# Designing an antibody Fv against a glyoxalase-like domain-containing protein

Target, a glyoxalase-like domain-containing protein (residues unprefixed): MSEQWSLTVDCARPRELAVFWCLALGYVPAAPPEGFATWEAWQTHFKVPEDEWDDGAFIEDPDGVQPGVSFLKVPEPKVVKNRMHFDIRVGGGRQEPSEMRWPQVQAVVDKLVAAGGTLLRVDESNGTPDHLTMADPEGNEFDVL

Starting Fv (heavy chain H:, light chain L:, each numbered sequentially): VH: EVQLLESGGDLIQPGGSLRLSCAASGVTFSELALSWVRQAPGKGLEWVSIIKNDDSTYYADSVKGRFTISRDNSKNTLYLQMHSLRAEDTAVYYCARLDYQTGLDVWGKGTTVTVSS VL: DIVMTQSPSFLSASVGDRVTITCRASQGISYDLAWYQQKPGKAPKLLIQAALIPASGVPSRFSGSGSGTEFTLTISSLQPEDFATYYCQQYRKYPLTFGQGTKVEIK

Predicted structure:
Amino acid sequence: MSEQWSLTVDCARPRELAVFWCLALGYVPAAPPEGFATWEAWQTHFKVPEDEWDDGAFIEDPDGVQPGVSFLKVPEPKVVKNRMHFDIRVGGGRQEPSEMRWPQVQAVVDKLVAAGGTLLRVDESNGTPDHLTMADPEGNEFDVL
Amino acid sequence: EVQLLESGGDLIQPGGSLRLSCAASGVTFSELALSWVRQAPGKGLEWVSIIKNDDSTYYADSVKGRFTISRDNSKNTLYLQMHSLRAEDTAVYYCARLDYQTGLDVWGKGTTVTVSS
Amino acid sequence: DIVMTQSPSFLSASVGDRVTITCRASQGISYDLAWYQQKPGKAPKLLIQAALIPASGVPSRFSGSGSGTEFTLTISSLQPEDFATYYCQQYRKYPLTFGQGTKVEIK
């Protein structure tokens, strides 16, 4: 029996970064915790000053299958390569013919660039494109394949 | 599931007063931030006012001093008290929920206010 | 006040066309932009939240892009039910403000 898990991303601007990752993952903003009808009510219940309401953000799979992702404001800037990264699998898998997979990968990458991501490089395997390395708006690297 | 239903729209003479109501169902009403948005015939959408879950209020300049937003949490009802009505206040008035992360995500069907002699 | 400017105000298109509508904010609003669809005689409906994220139940042909001051709503393949008026709206700062609307009509 595997354990349940989720991911927290430390960042400078949690709410803004969370919007990017909703687009990248097909996620939505998370529903408020049980017992609250709104995030505003949760924030005021825990006496969070309004200027800190964007210091955390939570996103979830609308289908309830994949783990949630949270974003937490931290004062420290990113100074080194991220030690963990997402692989976003959009092309149906490496077993799909390149002419079927790669246009889908390119389309997703173009969408993410328009949303504030940065294309860093094309990574090849055996002379053919395998995946694209991107950075999110805060410079966290991830792959689209 | 939040549902919103407006009422109280009427034909009224310039300078008159009218109170609009918006009944909410499906959630804890006191936790909502609720807004009025209006649309004059053939025109675009214009934000009118909001009351937040902490009861702070904001108004468009076009209605400040004439309109008062309020709510009664025991009745799950939002109000817009309108005074000194003008012909330019003629519109369909919508009640809508504001979510600070996603926008105006729930809308009522609207109630029509006509200000005419 | 943050002024929202939509372009175009009117758009004539055929079923199957790709349609783009742009929205410009007079100052930066990050991702705090919503798109609404309104059909005649009906209330507006939230279409795109947070500039980029389709609202629940919205068909996949609708997408949003942009951040900061420049935003685009795209309908990848226009359907008969998509002939409507579309509004952008910023919700970063009071007063909340709408674009003037874009009416999408049959060619």

All structures and binding effects here are model predictions, so experiments might show something different.

## CDR-H2 and CDR-L1

Problem 1. Do H:K52R and H:S56R improve binding to the target?

Solution. Yes, predicted binding improves. H:Lys52 forms a salt bridge with Glu50, whereas H:Arg52 reaches Glu40 as well. H:Ser56 has no stable contact, but H:Arg56 also pairs with Glu50. Elsewhere, H:Asp99 no longer sits near the like charge of Glu40. Long, positive side chains seem to suit this acidic patch. This design becomes the template, the best so far, on which steps are built and judged.

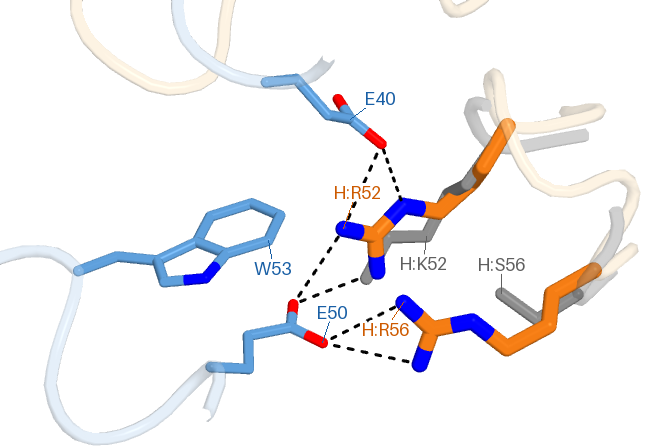
H:K52R and H:S56R beside Glu40, Glu50 and Trp53, with old side chains gray, new ones orange and target residues blue. The close-ups each come from a single predicted structure, whose polar contacts are dashed; the text follows the consensus of the predictions, so the two can differ.

Problem 2. In which direction do H:R52H and H:N53S shift affinity?

Solution. Downward; predicted affinity drops sharply, and the template stays. H:His52 rests against Glu40 without arginine's salt bridges. H:Ser53 hydrogen-bonds to Glu40, but gives up asparagine's packing there and its hydrogen bond to Thr44. A shorter, mostly neutral histidine probably cannot stand in for arginine between the acids.

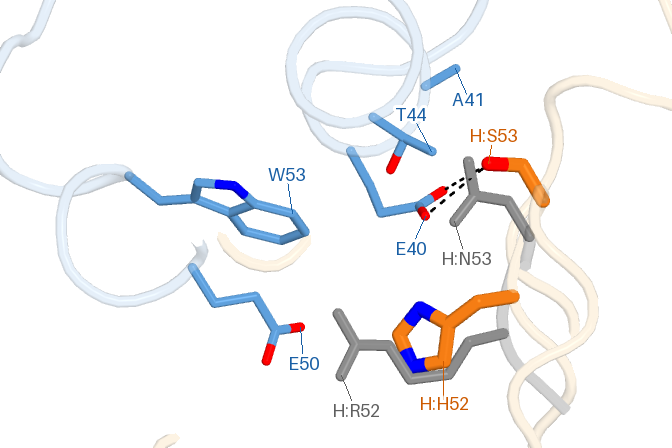
H:N53S and H:R52H with Glu40, Ala41, Thr44, Glu50 and Trp53.

Problem 3. Do H:R56Q and L:Y31F cost us anything in binding?

Solution. Yes, modelled binding weakens, so neither is kept. H:Gln56 lets go of Glu50, and H:Arg52 loses its bridge to Glu40. L:Phe31 still lies against Glu16 and Val19 but, lacking a hydroxyl, cannot hydrogen-bond to the Ala115 backbone. The lost charge is a plausible cause, though this step does not separate the replacements.

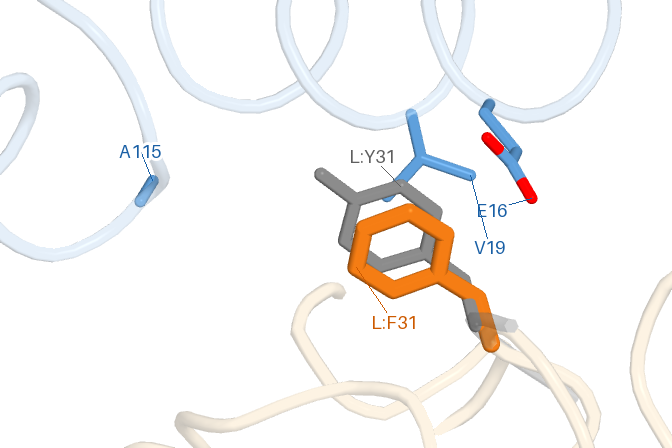
L:Y31F with Glu16, Val19 and Ala115.

Problem 4. Do H:N53D and H:D54Y improve binding?

Solution. No, predicted binding is far worse, and the template stands. H:Asp53 loses asparagine's hydrogen bond to Thr44 and brings a negative charge near Glu40, which probably repels it. H:Tyr54 only grazes Thr44 and Lys47, adding little to aspartate's slight contact with Thr44. H:Glu31 also loses its hold on Phe36 and Ala37.

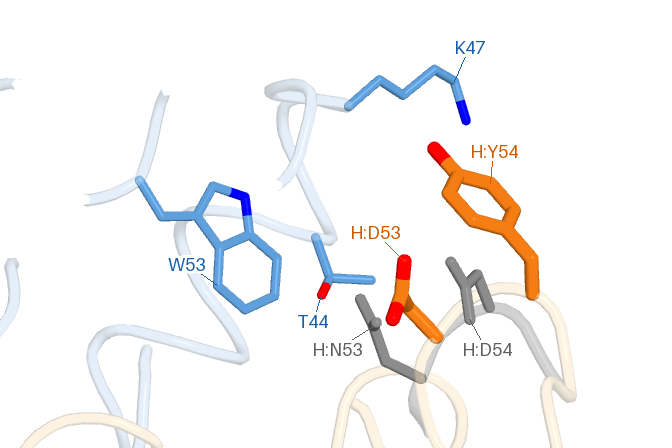
H:N53D and H:D54Y with Thr44, Lys47 and Trp53, the old binder overlaid on the new pose.

## CDR-H1, CDR-H3 and their neighbours

Problem 5. Which way do H:E31D, H:T102S and L:A50D move affinity?

Solution. Downward; a large drop is predicted, and none is kept. In the template, H:Glu31 holds Phe36, Ala37, Thr38 and Ala41, H:Thr102 brushes Pro29, and L:Ala50 sits against Val19. The variant cannot be placed reliably, so no new contacts explain the result. A carboxylate beside nonpolar Val19 is one suspect.

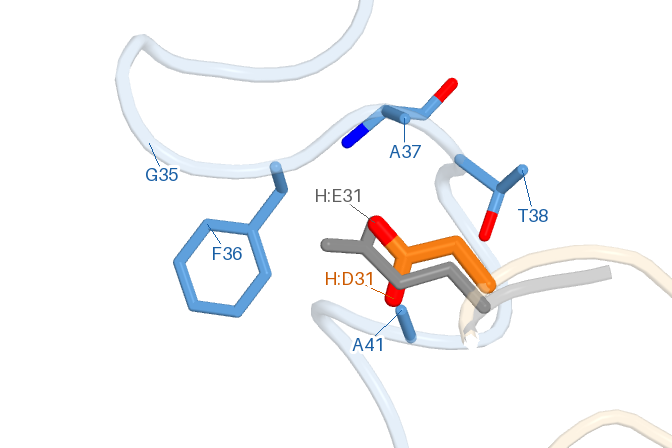
H:E31D with Gly35, Phe36, Ala37, Thr38 and Ala41, the variant overlaid on the earlier design's pose.

Problem 6. Is there a binding cost to H:L32I and H:T102D?

Solution. Yes, a heavy one in the prediction, so the template is unchanged. H:Leu32 and H:Thr102 only skim Thr38 and Pro29, respectively, and the variant has no dependable binding geometry. Such slight contacts do not explain the loss; these residues may instead support their loops' shapes.

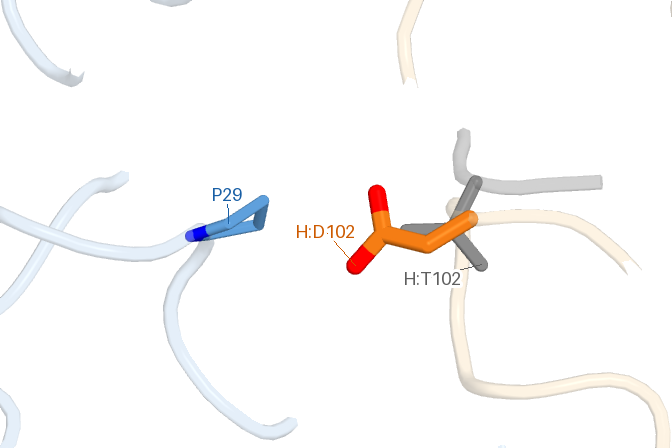
H:T102D beside Pro29.

Problem 7. Do H:E31D and H:Y100R improve binding?

Solution. No, they are predicted to be roughly neutral, and the template stays. H:Asp31 keeps glutamate's contacts with Ala37, Thr38 and Ala41 but misses Phe36. H:Tyr100 lies against Trp39, Glu40 and Trp53 and hydrogen-bonds to Gln43. Of these, H:Arg100 keeps only Glu40, and it approaches the like charge of Arg15. Its new salt bridge with Asp54 may offset those costs.

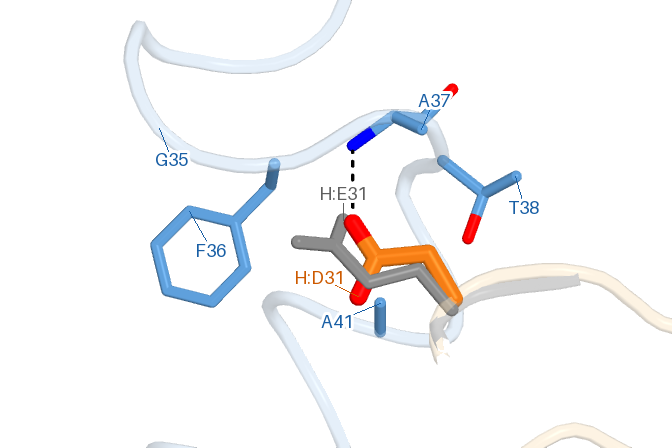
H:E31D with Gly35, Phe36, Ala37, Thr38 and Ala41.

Problem 8. In which direction do H:R52K and L:D32R shift affinity?

Solution. Downward; computed affinity falls steeply, and both are discarded. H:Lys52 finds no lasting partner where arginine bridges Glu40 and Glu50. L:Arg32 trades aspartate's salt bridge with Arg15 for one with the target's Asp54. The new pairing apparently cannot repay the lost ones.

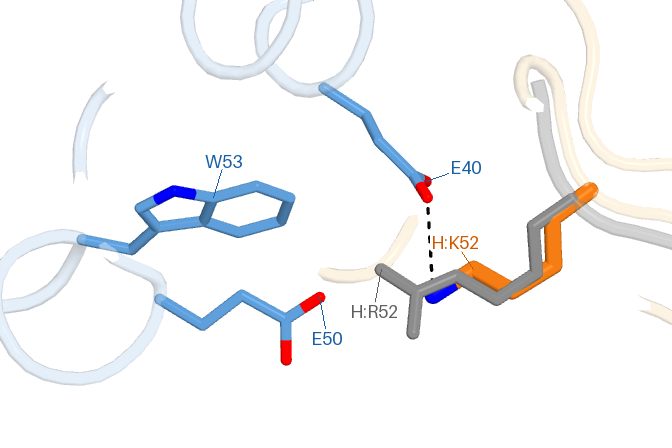
H:R52K with Glu40, Glu50 and Trp53.

Problem 9. Do H:E31D, L:Y31L and L:I53M cost us anything?

Solution. No, predicted binding gains, and this becomes the template. L:Met53 keeps isoleucine's contacts with Val19 and Cys22 and extends to Pro29. L:Leu31 still covers Glu16 and Val19, without tyrosine's hydrogen bond to Ala115. H:Asp31 again gives up Phe36. Flexible methionine may fit this nonpolar surface better, though the credit belongs to the set.

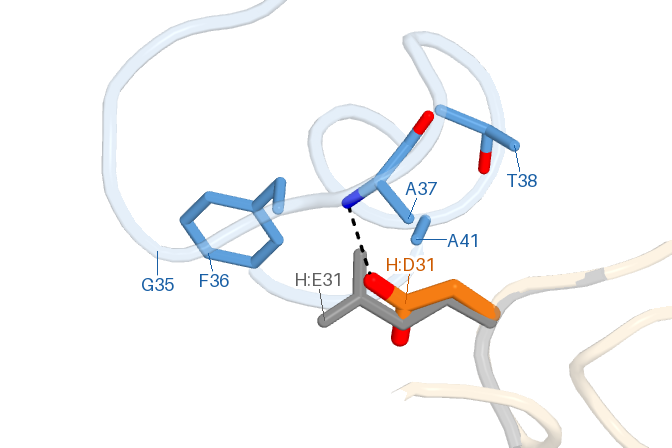
H:E31D beside Gly35, Phe36, Ala37, Thr38 and Ala41.

## CDR-H3, CDR-H2 and the light-chain loops

Problem 10. Do H:R56K, H:Y100F and L:A50Y improve binding?

Solution. No, modelled binding is much worse, and none is retained. H:Lys56 hardly reaches Glu50, arginine's salt-bridge partner. H:Phe100 gains backbone hydrogen bonds to Arg15 and Glu40 but loses Trp39, Trp53 and Gln43. L:Tyr50 presses against Arg15 and Val19, which alanine only brushes. The hydroxyl of H:Tyr100 may help seat its ring, and the bulk of L:Tyr50 may disturb the fit.

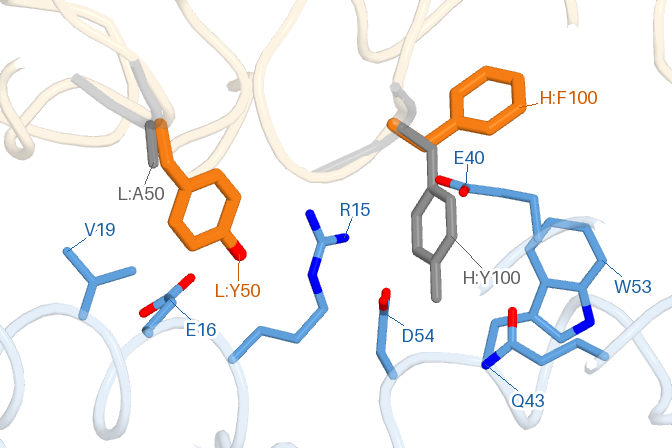
H:Y100F and L:A50Y with the target's Arg15, Glu16, Val19, Glu40, Gln43, Trp53 and Asp54.

Problem 11. Which way do H:L98Y and L:S30G move affinity?

Solution. Upward; affinity is predicted to rise, and both join the template. H:Tyr98 just grazes Glu40, where leucine has no stable contact, and L:Gly30 forfeits serine's hydrogen bond to Glu16. These contacts do not explain the gain. It may be indirect, since H:Asn53 adds a backbone hydrogen bond to Glu40 and H:Asp54 settles against Thr44.

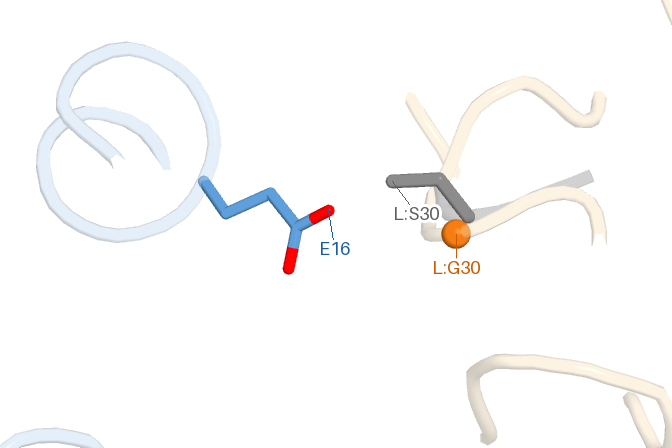
L:S30G beside Glu16.

Problem 12. Do H:R52H, H:D99E and L:M53I cost us any binding?

Solution. Yes, predicted binding declines, so the template holds. H:His52 touches and hydrogen-bonds to Glu40, but the salt bridges to Glu40 and Glu50 are gone. L:Ile53 falls short of Pro29. H:Glu99 merely skims Trp39, where aspartate has no steady partner, and H:Asp54 now lies near the like charge of Glu40. Poorer charge pairing and reduced packing could each contribute.

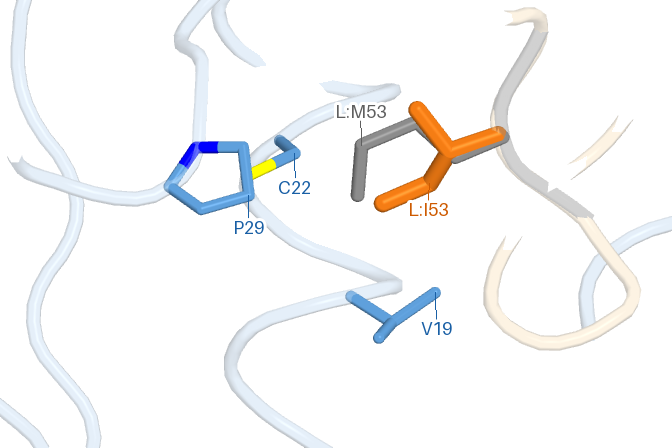
L:M53I with Val19, Cys22 and Pro29.

Problem 13. Do H:L32I, H:Y100H and L:D32L improve binding?

Solution. No, binding is expected to be far worse, and the set is dropped. No trustworthy pose emerges, so we can reason only from the template. There, H:Leu32 brushes Thr38, H:Tyr100 lies against Trp39 and Trp53, and L:Asp32 pairs with Arg15. Leucine cannot form that salt bridge, and histidine may cover the tryptophans poorly.

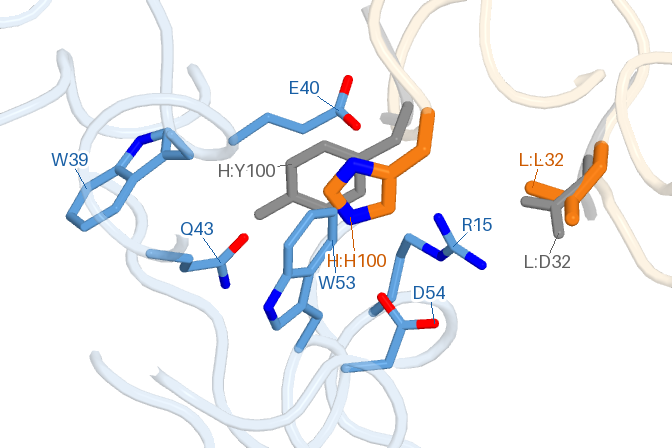
H:Y100H and L:D32L with the target's Arg15, Trp39, Glu40, Gln43, Trp53 and Asp54.

Problem 14. In which direction do H:L32W, H:N53R and H:Y100G shift affinity?

Solution. Downward; predicted affinity plunges, and the template remains. The variant's placement is too uncertain to read contacts from. Glycine has no side chain to offer Trp39 and Trp53, while arginine may not fit where H:Asn53 nestles against Glu40, Ala41 and Thr44. Tryptophan might also crowd the site where H:Leu32 skims Thr38.

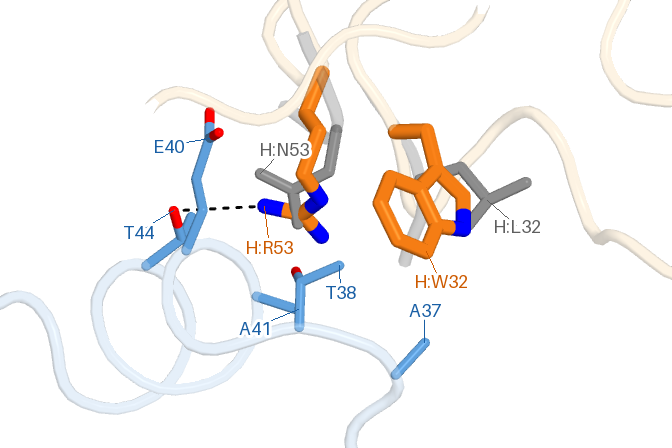
H:N53R and H:L32W with Ala37, Thr38, Glu40, Ala41 and Thr44.

Problem 15. Is there a binding cost to H:Q101G and L:G30Q?

Solution. Yes, the computed loss is large, and neither is kept. H:Gln101 lies along Arg15 and makes a backbone hydrogen bond to it, whereas glycine scarcely meets it. L:Gln30, like glycine, only brushes Glu16. H:Tyr100 gains a hydrogen bond to the target's Asp54 but leaves Trp39. H:Gly101 may loosen the loop as well as releasing Arg15.

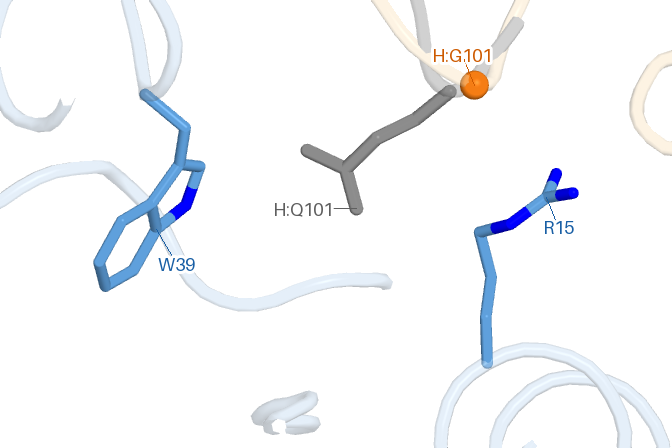
H:Q101G with Arg15 and Trp39.

Problem 16. Do H:R56Q, H:Y100V and L:A50I improve binding?

Solution. No, predicted binding is much weaker, and the template stands. H:Gln56 loses the Glu50 salt bridge, and H:Val100 holds none of tyrosine's partners. L:Ile50 meets Val19, as alanine already does. CDR-H2 also loses contacts with Glu40 and Thr44. Valine is probably too short for its site, and neutral glutamine a poor partner for Glu50.

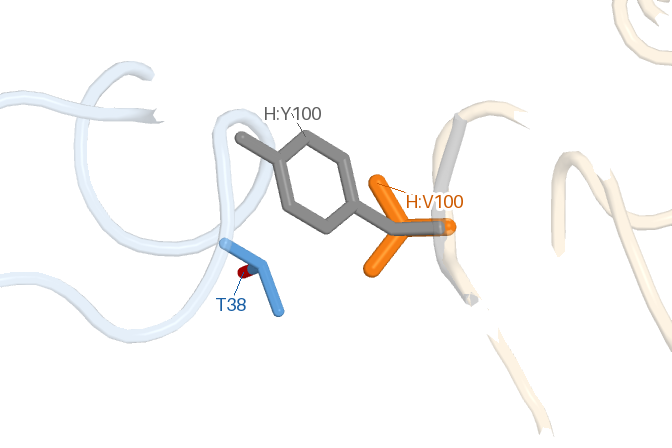
H:Y100V near Thr38, the old binder overlaid on the new pose.

Problem 17. Which way do H:N53H and L:L31Y move affinity?

Solution. Downward; affinity is predicted to drop, and neither is adopted. H:His53 keeps asparagine's packing but not its hydrogen bond to Thr44. L:Tyr31 regains the Ala115 backbone bond but loses leucine's contact with Val19, and H:Gln101 loses its backbone bond to Arg15. The Ala115 bond seems not to make up for these losses.

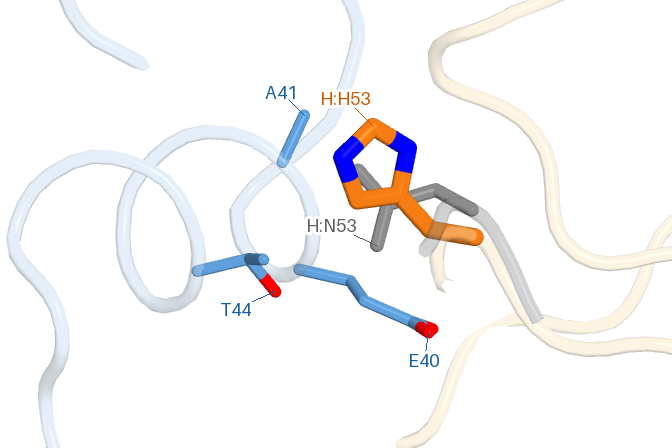
H:N53H with Glu40, Ala41 and Thr44.

## The whole interface

The best design is the template from step 11, predicted to bind far better than the start. It carries H:E31D, H:K52R, H:S56R, H:L98Y, L:S30G, L:Y31L and L:I53M.

Final Fv: VH: EVQLLESGGDLIQPGGSLRLSCAASGVTFSDLALSWVRQAPGKGLEWVSIIRNDDRTYYADSVKGRFTISRDNSKNTLYLQMHSLRAEDTAVYYCARYDYQTGLDVWGKGTTVTVSS VL: DIVMTQSPSFLSASVGDRVTITCRASQGIGLDLAWYQQKPGKAPKLLIQAALMPASGVPSRFSGSGSGTEFTLTISSLQPEDFATYYCQQYRKYPLTFGQGTKVEIK

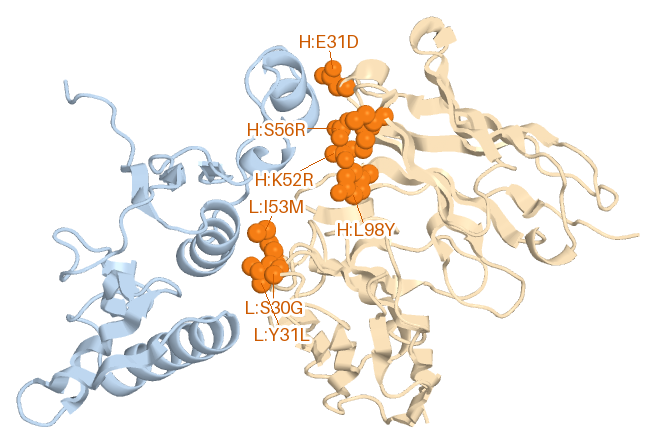
The final complex, target pale blue and binder pale orange, with side chains that differ from the start as orange spheres.

What does this target want from a binder? Every step combines replacements, so each preference is an inference. At Glu40 and Glu50, the predictions favor the long, positive H:Arg52 and H:Arg56, with neutral H:Asn53 hydrogen-bonding to Thr44. They favor H:Tyr100 against Trp39, Trp53 and Gln43; among its substitutes, only arginine, which finds a salt bridge, appears in a design that holds level. Arg15 is best served by acidic L:Asp32 and by H:Gln101, while either aspartate or glutamate at H:31 suits Ala37 and Thr38. Around Val19, the predictions favor nonpolar L:Leu31, L:Leu52 and L:Met53, with a small L:Ala50.

They argue against removing the CDR-H2 arginines, placing an acid at H:53, stripping the negative charge from L:Asp32, or putting small residues at H:100 or H:101. Enlarging L:Ala50 or altering H:Leu32 or H:Thr102 also accompanies large predicted losses, so a residue with little target contact is not necessarily free to change.